The starting design was a helical minibinder of 72 residues, and modelling could not settle on how it sat against its target, a hydroxylase from Xanthomonas. All structures and binding effects described here were computed, not measured.

Target sequence: MKVQYLEIVTCNTEEVCAAYAVQGAEFGEPVPELGNARTAHLAGGGLVGVRAPLRASERPVVRPYWLVEDIESAVSAIVEAGGTVAVPPMELPGRGRCAIYLLGGNDHGLWQR

Starting binder sequence: GLSKDEKRKILEGGLEEMAVMIRENLSIVVSIHLDSDPLSKGDKKEVEEHLNKLKGYRAIYYFHQGEIDALN

Predicted structure:
């Protein structure tokens, strides 16, 4: 399995980016289409993105978006495994297609390029 | 009228705004699911409303992209 995007939502973006930078992450400028996340490349491919909540009620999360070849098949498999689909597959303009699901009480994503 | 560059800048601003709106509405839908399992009738209606907004924001995004492409 590969992580295409690791989304970190935090009220302490500068602290988190700084901590990851100590470990070698190189964060760029905020990316508007990712909710003003600052991103860094992961060594095995994909990106980590660190952003503030977009509204007061948004909970801090660490959400991996797993790279998949067929997002529809992946969603079906997740539902069969007992997952709950929060956001069904949809295009994320300029980025591919994504879905968001809940499994084991945790937040997960899928990403099709 | 506006120059080609001025039109492009305005359209690119619109793309950025729609991308933020898409991310915001995705976040809201996920928050509702995290707070409720199974969803109440009211929560299901709210989720449907946000998914419909997502469809609209995507349509506006692609319209802006098409207008940008036409400037060439």
């Amino acid at each position: 399995m590969k992580v295409q995007y690791l989304e970190i939502v935090t009220c302490n973006t500068e602290e988190v980016c700084a901590a990851y930078a100590v470990q070698g992450a190189e964060f760029g400028e905020p990316v508007p289409e990712l909710g003003n996340a600052r991103t860094a490349h992961l060594a095995g491919g994909g990106l980590v993105g660190v952003r503030a909540p977009l509204r007061a009620s948004e909970r801090p999360v660490v959400r991996p978006y797993w790279l998949v070849e067929d997002i529809e098949s992946a969603v079906s498999a997740i539902v069969e495994a007992g997952g709950t689909v929060a956001v069904p597959p949809m295009e994320l303009p300029g980025r591919g297609r994504c879905a968001i699901y809940l499994l084991g009480g945790n937040d997960h994503g899928l990403w099709q390029r | 009228g506006l120059s080609k560059d001025e039109k492009r800048k305005i359209l690119e601003g619109g793309l950025e705004e729609m991308a933020v709106m898409i991310r915001e509405n995705l976040s809201i839908v996920v928050s509702i699911h995290l707070d409720s399992d199974p969803l109440s009738k009211g929560d299901k209606k709210e989720v449907e409303e946000h998914l419909n907004k997502l469809k609209g924001y995507r349509a506006i995004y692609y319209f802006h992209q098409g207008e940008i492409d036409a400037l060439n």

Each candidate was made from the template, meaning the best design so far, and judged against it. Mutations were always in the binder.

The first candidate changed isoleucine 22 to aspartate and serine 27 to arginine, and was predicted to be a worse binder. Neither it nor the template had a reliable placement on the target, so contacts could not explain the loss.

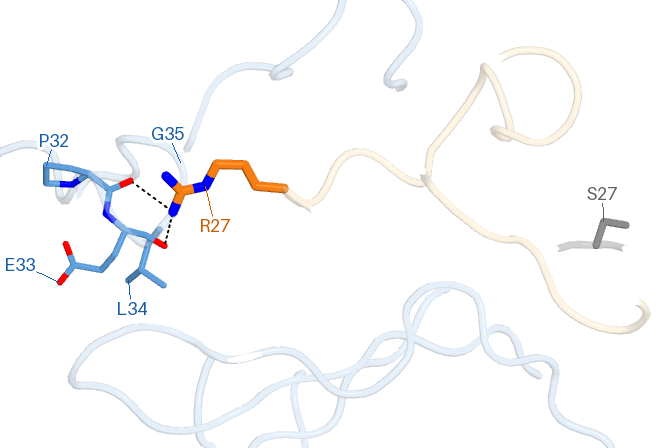
Serine 27 to arginine near target Pro32, Glu33, Leu34 and Gly35, with the old binder laid onto the new pose, the old side chain gray, the new one orange and target residues blue. These views use one predicted model apiece and draw its polar contacts as dashes; the text follows the consensus of the predictions, so the two can differ.

Mutating valine 20 to lysine and valine 30 to alanine yielded a looser binder in the calculations. The binding geometry remained uncertain, leaving no structural explanation, and the starting design stayed as the template.

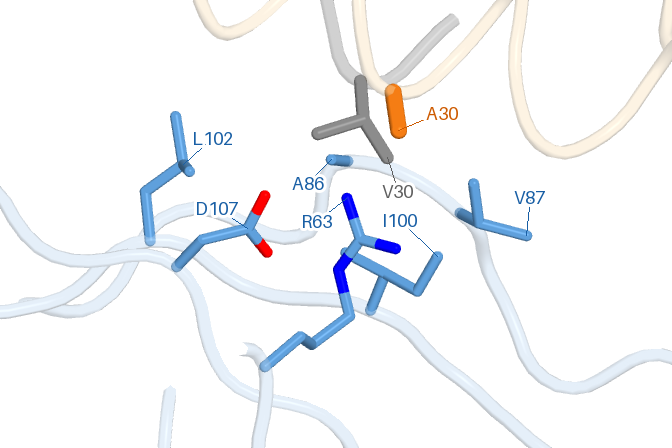
Valine 30 to alanine, with target Ala86, Val87, Ile100 and Leu102.

Changing glutamate 16 to aspartate and arginine 23 to isoleucine produced far tighter predicted binding. The binder now adopted a well-defined position, with its Ile23 nestled against target Glu33, Leu34, Gly35 and Leu54. Its Asp16 rested on target Pro32, though close to the like charge of target Glu33. A compact hydrophobic side chain plausibly suited the leucine-lined patch better than a long, charged arginine, but the two mutations were not tested apart. Both were carried forward.

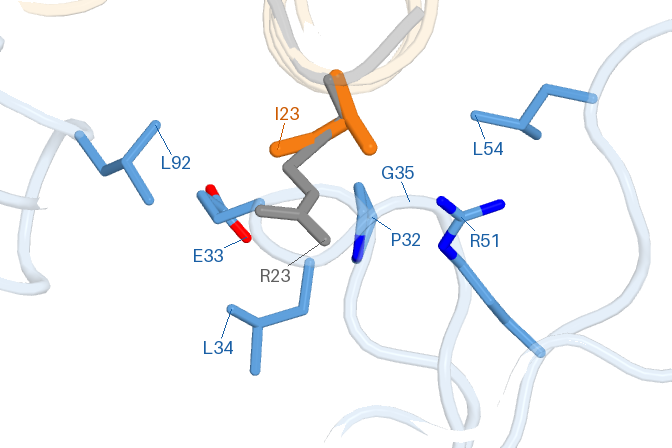
Arginine 23 to isoleucine, with target Glu33, Leu34, Gly35, Leu54 and Leu92.

With leucine 34 changed to lysine, the design ended up a stronger binder in the model. The old leucine had touched target Leu102. Lysine kept that contact and also reached target Asp107, forming a salt bridge. Its hydrocarbon stem and charged tip probably matched a site where a nonpolar residue lay beside an acid. This candidate became the template.

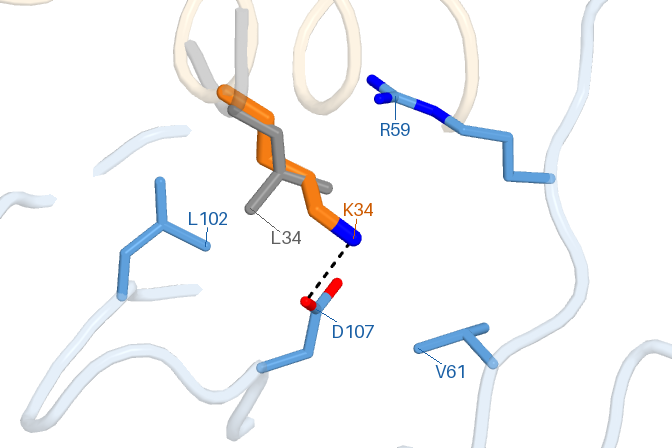
Leucine 34 to lysine, with target Arg59, Val61, Leu102 and Asp107.

Given alanine 19 to serine and serine 27 to glutamine, predicted binding dropped. Binder residue 19 lay against target Pro32 and Glu33 either way. Binder Ser27, however, had hydrogen-bonded to target Arg55 through its side chain and backbone, whereas glutamine leaned on target Glu58. Binder Ser31 also lost its hydrogen bond to that arginine, and some packing was lost elsewhere. A new salt bridge from binder Glu24 to the same arginine apparently did not compensate.

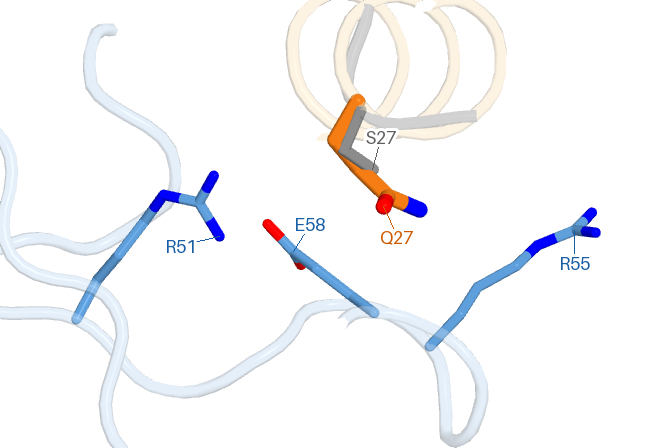
Serine 27 to glutamine, with target Arg51, Arg55 and Glu58.

In the histidine 33 to phenylalanine variant, modelled recognition of the target was about the same. Histidine had contacted target Ala86, and phenylalanine reached target Thr84 as well. The wider contact along this strand brought no evident benefit, so the template kept histidine.

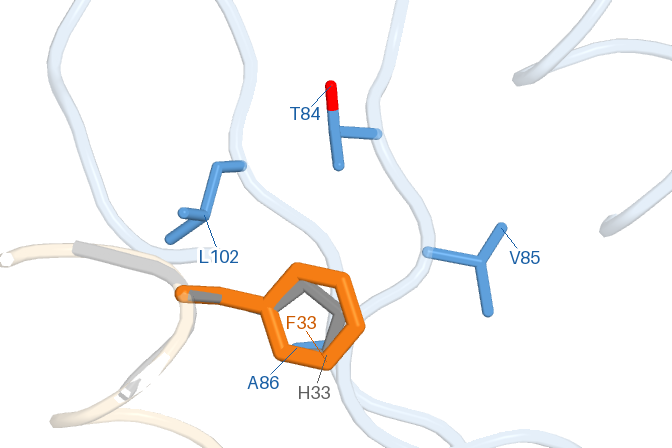
Histidine 33 to phenylalanine, with target Thr84, Val85, Ala86 and Leu102.

The next candidate combined histidine 33 to tyrosine with aspartate 35 to asparagine, a neutral change by prediction. Tyrosine, like phenylalanine, covered target Thr84 and Ala86. The uncharged asparagine gave up aspartate's salt bridge to target Arg59, and binder Leu51 lost touch with target Pro88. Either the gains offset the losses or none mattered much.

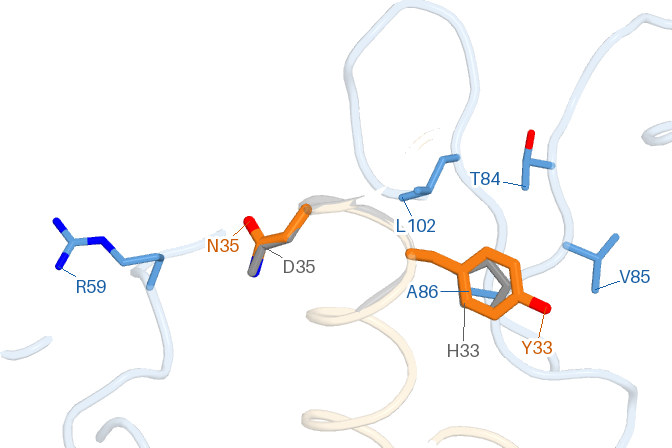
Histidine 33 to tyrosine and aspartate 35 to asparagine, with target Arg59, Thr84 and Ala86.

Leucine 15 to arginine and leucine 54 to alanine, applied together, yielded a binder computed to be tighter. Binder Leu15 had made no lasting contact, and the arginine only grazed target Glu33. On the binder's second helix, Ala54 still met target Met90, as the leucine had. Binder Lys55 now joined it there, while binder Ile23 gained contact with target Leu92. The smaller alanine may have let the helices settle more snugly, or the arginine may have offered a favorable charge near the glutamate. Both mutations entered the template.

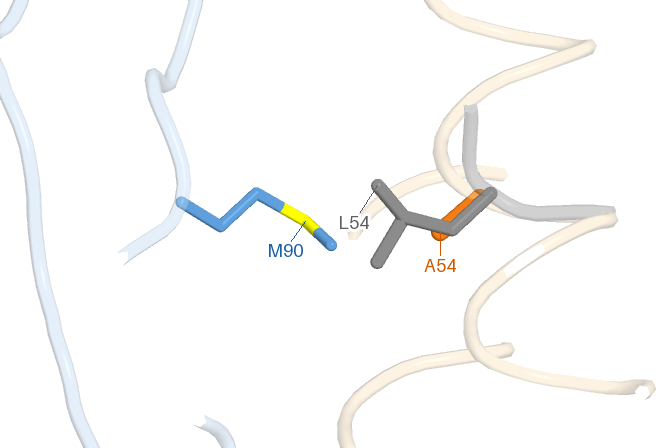
Leucine 54 to alanine, with target Met90.

Arginine 58 to glycine produced predicted binding equivalent to the template's. The arginine had lain against target Glu91 and Pro93, forming a salt bridge to the glutamate and a hydrogen bond to its backbone. Glycine made none of these contacts, and binder Ala54 also parted from target Met90. The contacts did not explain why so much could be lost at no apparent cost. The template kept arginine.

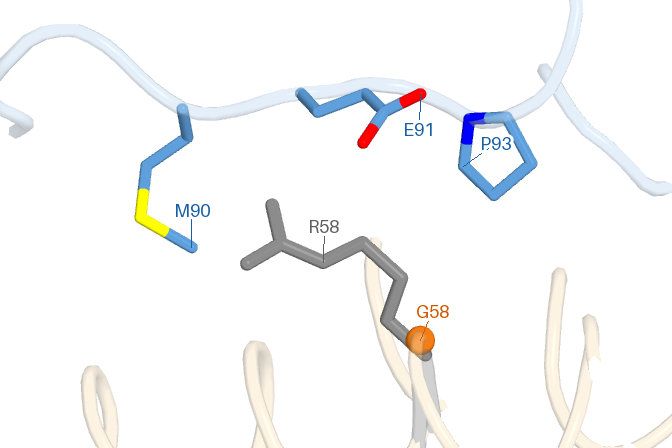
Arginine 58 to glycine, with target Met90, Glu91 and Pro93.

After a swap of lysine 34 to glutamine, the candidate was expected to bind much like the template. Glutamine stayed against target Leu102, touched target Arg59 and replaced the salt bridge to target Asp107 with a hydrogen bond, while contacts around target Leu54 and Arg55 shifted. Together with the earlier leucine comparison, this suggested that a polar partner for the aspartate mattered more than a full positive charge.

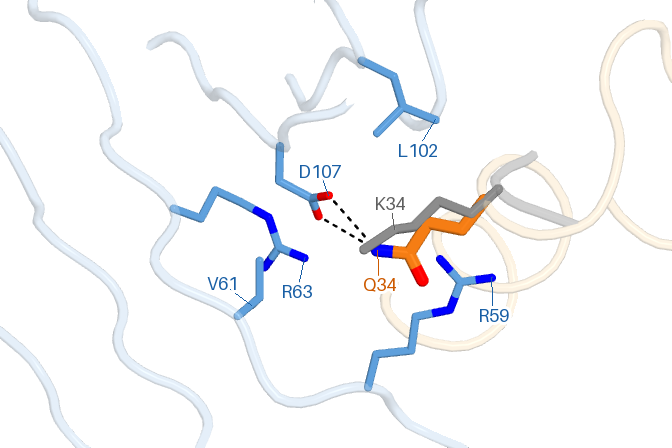
Lysine 34 to glutamine, with target Arg59, Leu102 and Asp107.

With aspartate 35 to glutamine and lysine 55 to tryptophan, computed binding stayed level. The salt bridge from binder Asp35 to target Arg59 again disappeared without a net penalty. Tryptophan lay on target Met90 as lysine had, so its large ring found no new partner.

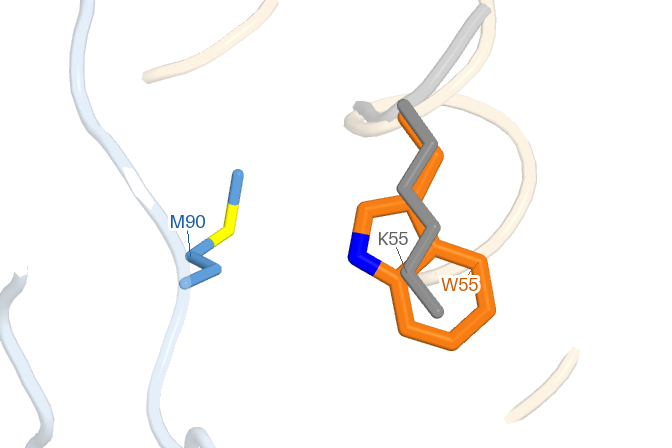
Lysine 55 to tryptophan, with target Met90.

In the variant carrying aspartate 16 to serine and alanine 54 to proline, predicted recognition was essentially unchanged. Serine preserved the contact with target Pro32 and removed the like charge near target Glu33, while proline maintained the contact with target Met90. Any electrostatic relief may have been balanced by shifts elsewhere, including loss of the backbone hydrogen bond from binder Ser27 to target Arg55.

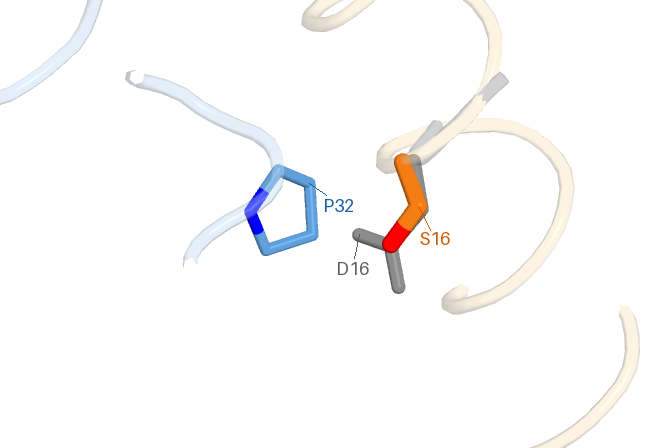
Aspartate 16 to serine, with target Pro32.

Arginine 15 to asparagine, paired with serine 27 to lysine, was predicted to make a worse binder. Asparagine lost the marginal contact with target Glu33. Lysine abandoned serine's hydrogen bonds to target Arg55 and reached other target residues, forming a salt bridge with Glu7 and a hydrogen bond with Tyr65. That placed its positive charge near target Arg51 and Arg63, and binder Ser31 lost its bond to target Arg55. Repulsion and disturbed neighbors may have outweighed the new contacts.

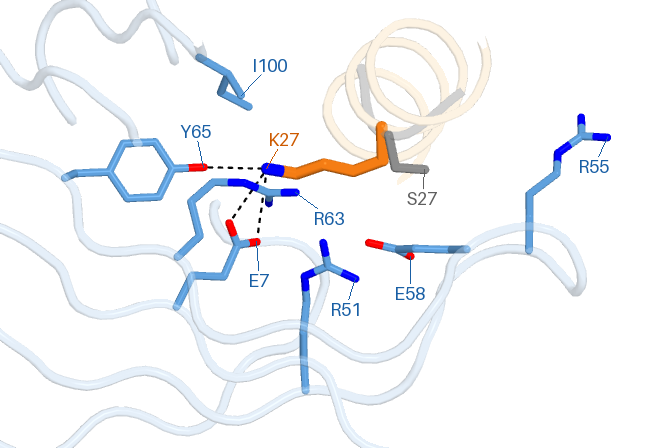
Serine 27 to lysine, with target Glu7, Arg51, Arg55, Arg63 and Tyr65.

Histidine 33 to phenylalanine and tyrosine 61 to histidine yielded a binder modelled as equivalent to the template. Phenylalanine again added target Thr84 to the contact with Ala86. Binder His61 stayed on target Pro93 but lacked tyrosine's packing and hydrogen bond with target Glu33, which suggested that those were dispensable here.

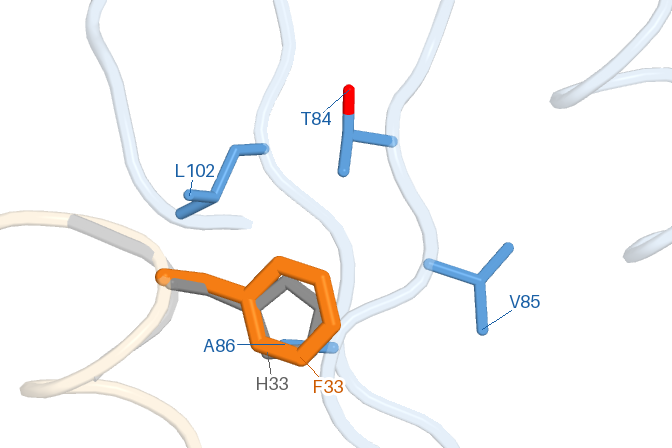
Histidine 33 to phenylalanine, shown beside target Thr84, Val85 and Ala86.

Serine 27 to aspartate and lysine 55 to leucine produced about the same computed binding as the template. Aspartate traded serine's hydrogen bonds to target Arg55 for a salt bridge, despite lying near the negative charge of target Glu58, and binder Ser31 kept its bond. A short side chain that still engaged the arginine thus seemed acceptable. Leucine simply took over lysine's contact with target Met90.

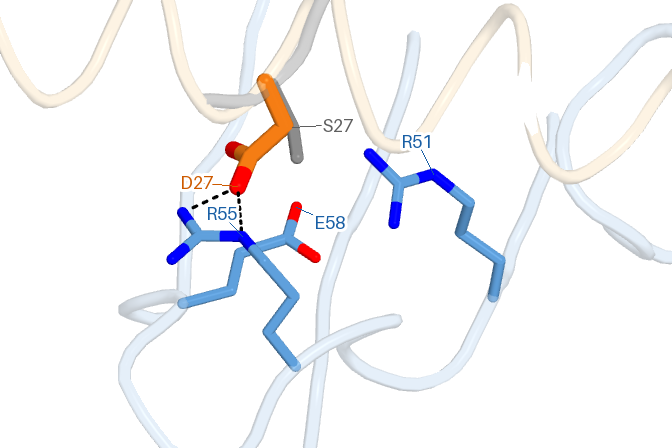
Serine 27 to aspartate, with target Arg51, Arg55 and Glu58.

With serine 27 changed to tyrosine and histidine 33 to leucine, the design ended up a weaker binder by prediction. Leucine touched target Ala86 just as histidine had. Tyrosine left target Arg55, lying against target Glu58 and hydrogen-bonding to the backbone of target Arg59. Binder Ser31 lost its bond to target Arg55, and binder Val20 came away from target Leu54, hinting that the bulky ring had displaced the helix.

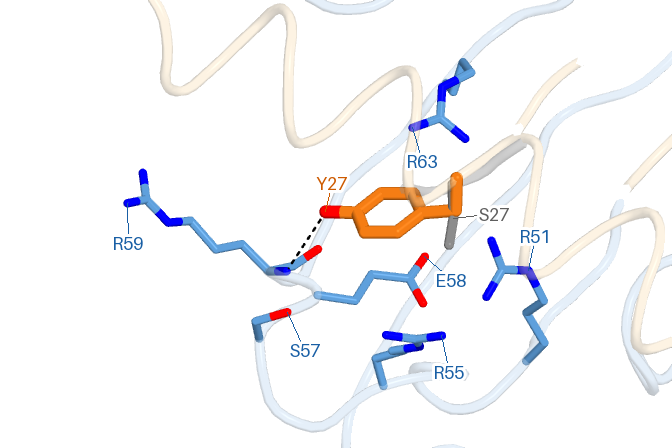
Serine 27 to tyrosine, with target Arg55, Glu58 and Arg59.

Given glutamate 24 to aspartate and histidine 64 to phenylalanine, predicted binding held steady. Binder residue 64 made no lasting target contact in either form. Aspartate kept glutamate's contact with target Leu54 and added a salt bridge to target Arg55, while binder Ser27 and Ser31 lost their hydrogen bonds to that arginine. Losing those bonds was therefore not always costly, and side-chain size may better explain the earlier results at binder position 27.

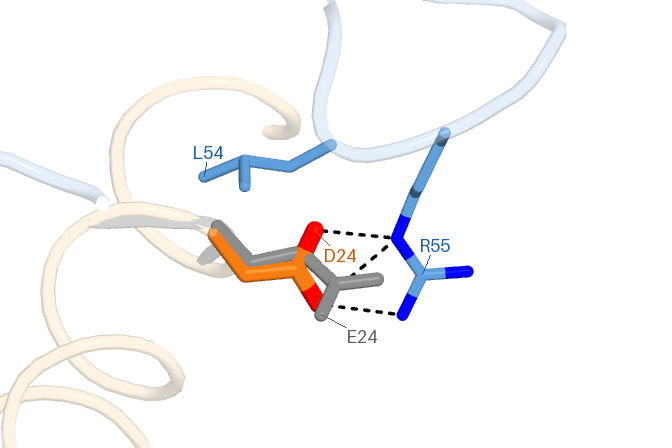
Glutamate 24 to aspartate, with target Leu54 and Arg55.

The best design overall carried leucine 15 to arginine, glutamate 16 to aspartate, arginine 23 to isoleucine, leucine 34 to lysine and leucine 54 to alanine. It had a confidently modelled interface and was predicted to bind far better than the starting design.

Final binder sequence: GLSKDEKRKILEGGRDEMAVMIIENLSIVVSIHKDSDPLSKGDKKEVEEHLNKAKGYRAIYYFHQGEIDALN

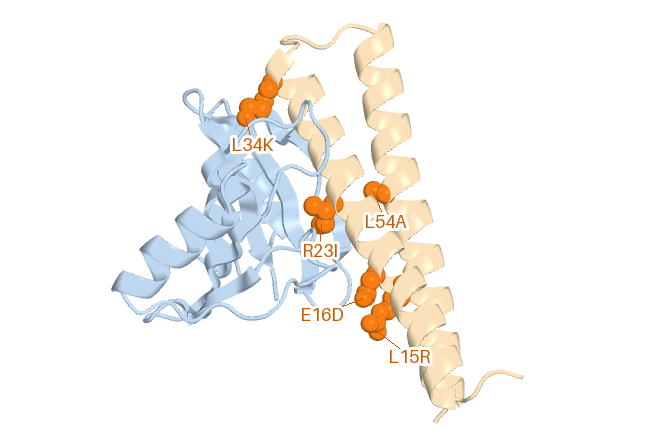
The whole final complex, with the target pale blue, the binder pale orange and the side chains that differ from the start as orange spheres.

For this target, the predictions favored a first helix with a nonpolar face. Binder Ile23 lay among target Leu34, Leu54 and Leu92, supported along the helix by binder Val20, Leu26, Val29 and Val30. Binder position 34 did best with a long polar side chain, lysine or glutamine, able to touch target Leu102 while bonding to target Asp107. Binder position 27 suited a short serine or aspartate facing target Arg55. On the second helix, a compact alanine or proline at position 54 fitted against target Met90, although the gains involving positions 23 and 54 each came with another mutation.

Binder positions 33, 35, 55, 58 and 61 contacted the target but tolerated the replacements tried, and larger rings at 33 and 55 brought no net predicted gain. The predictions argued against arginine at binder position 23, leucine at 34 and, most consistently, a long or bulky side chain at 27, where every candidate carrying one fared worse, whichever mutation accompanied it.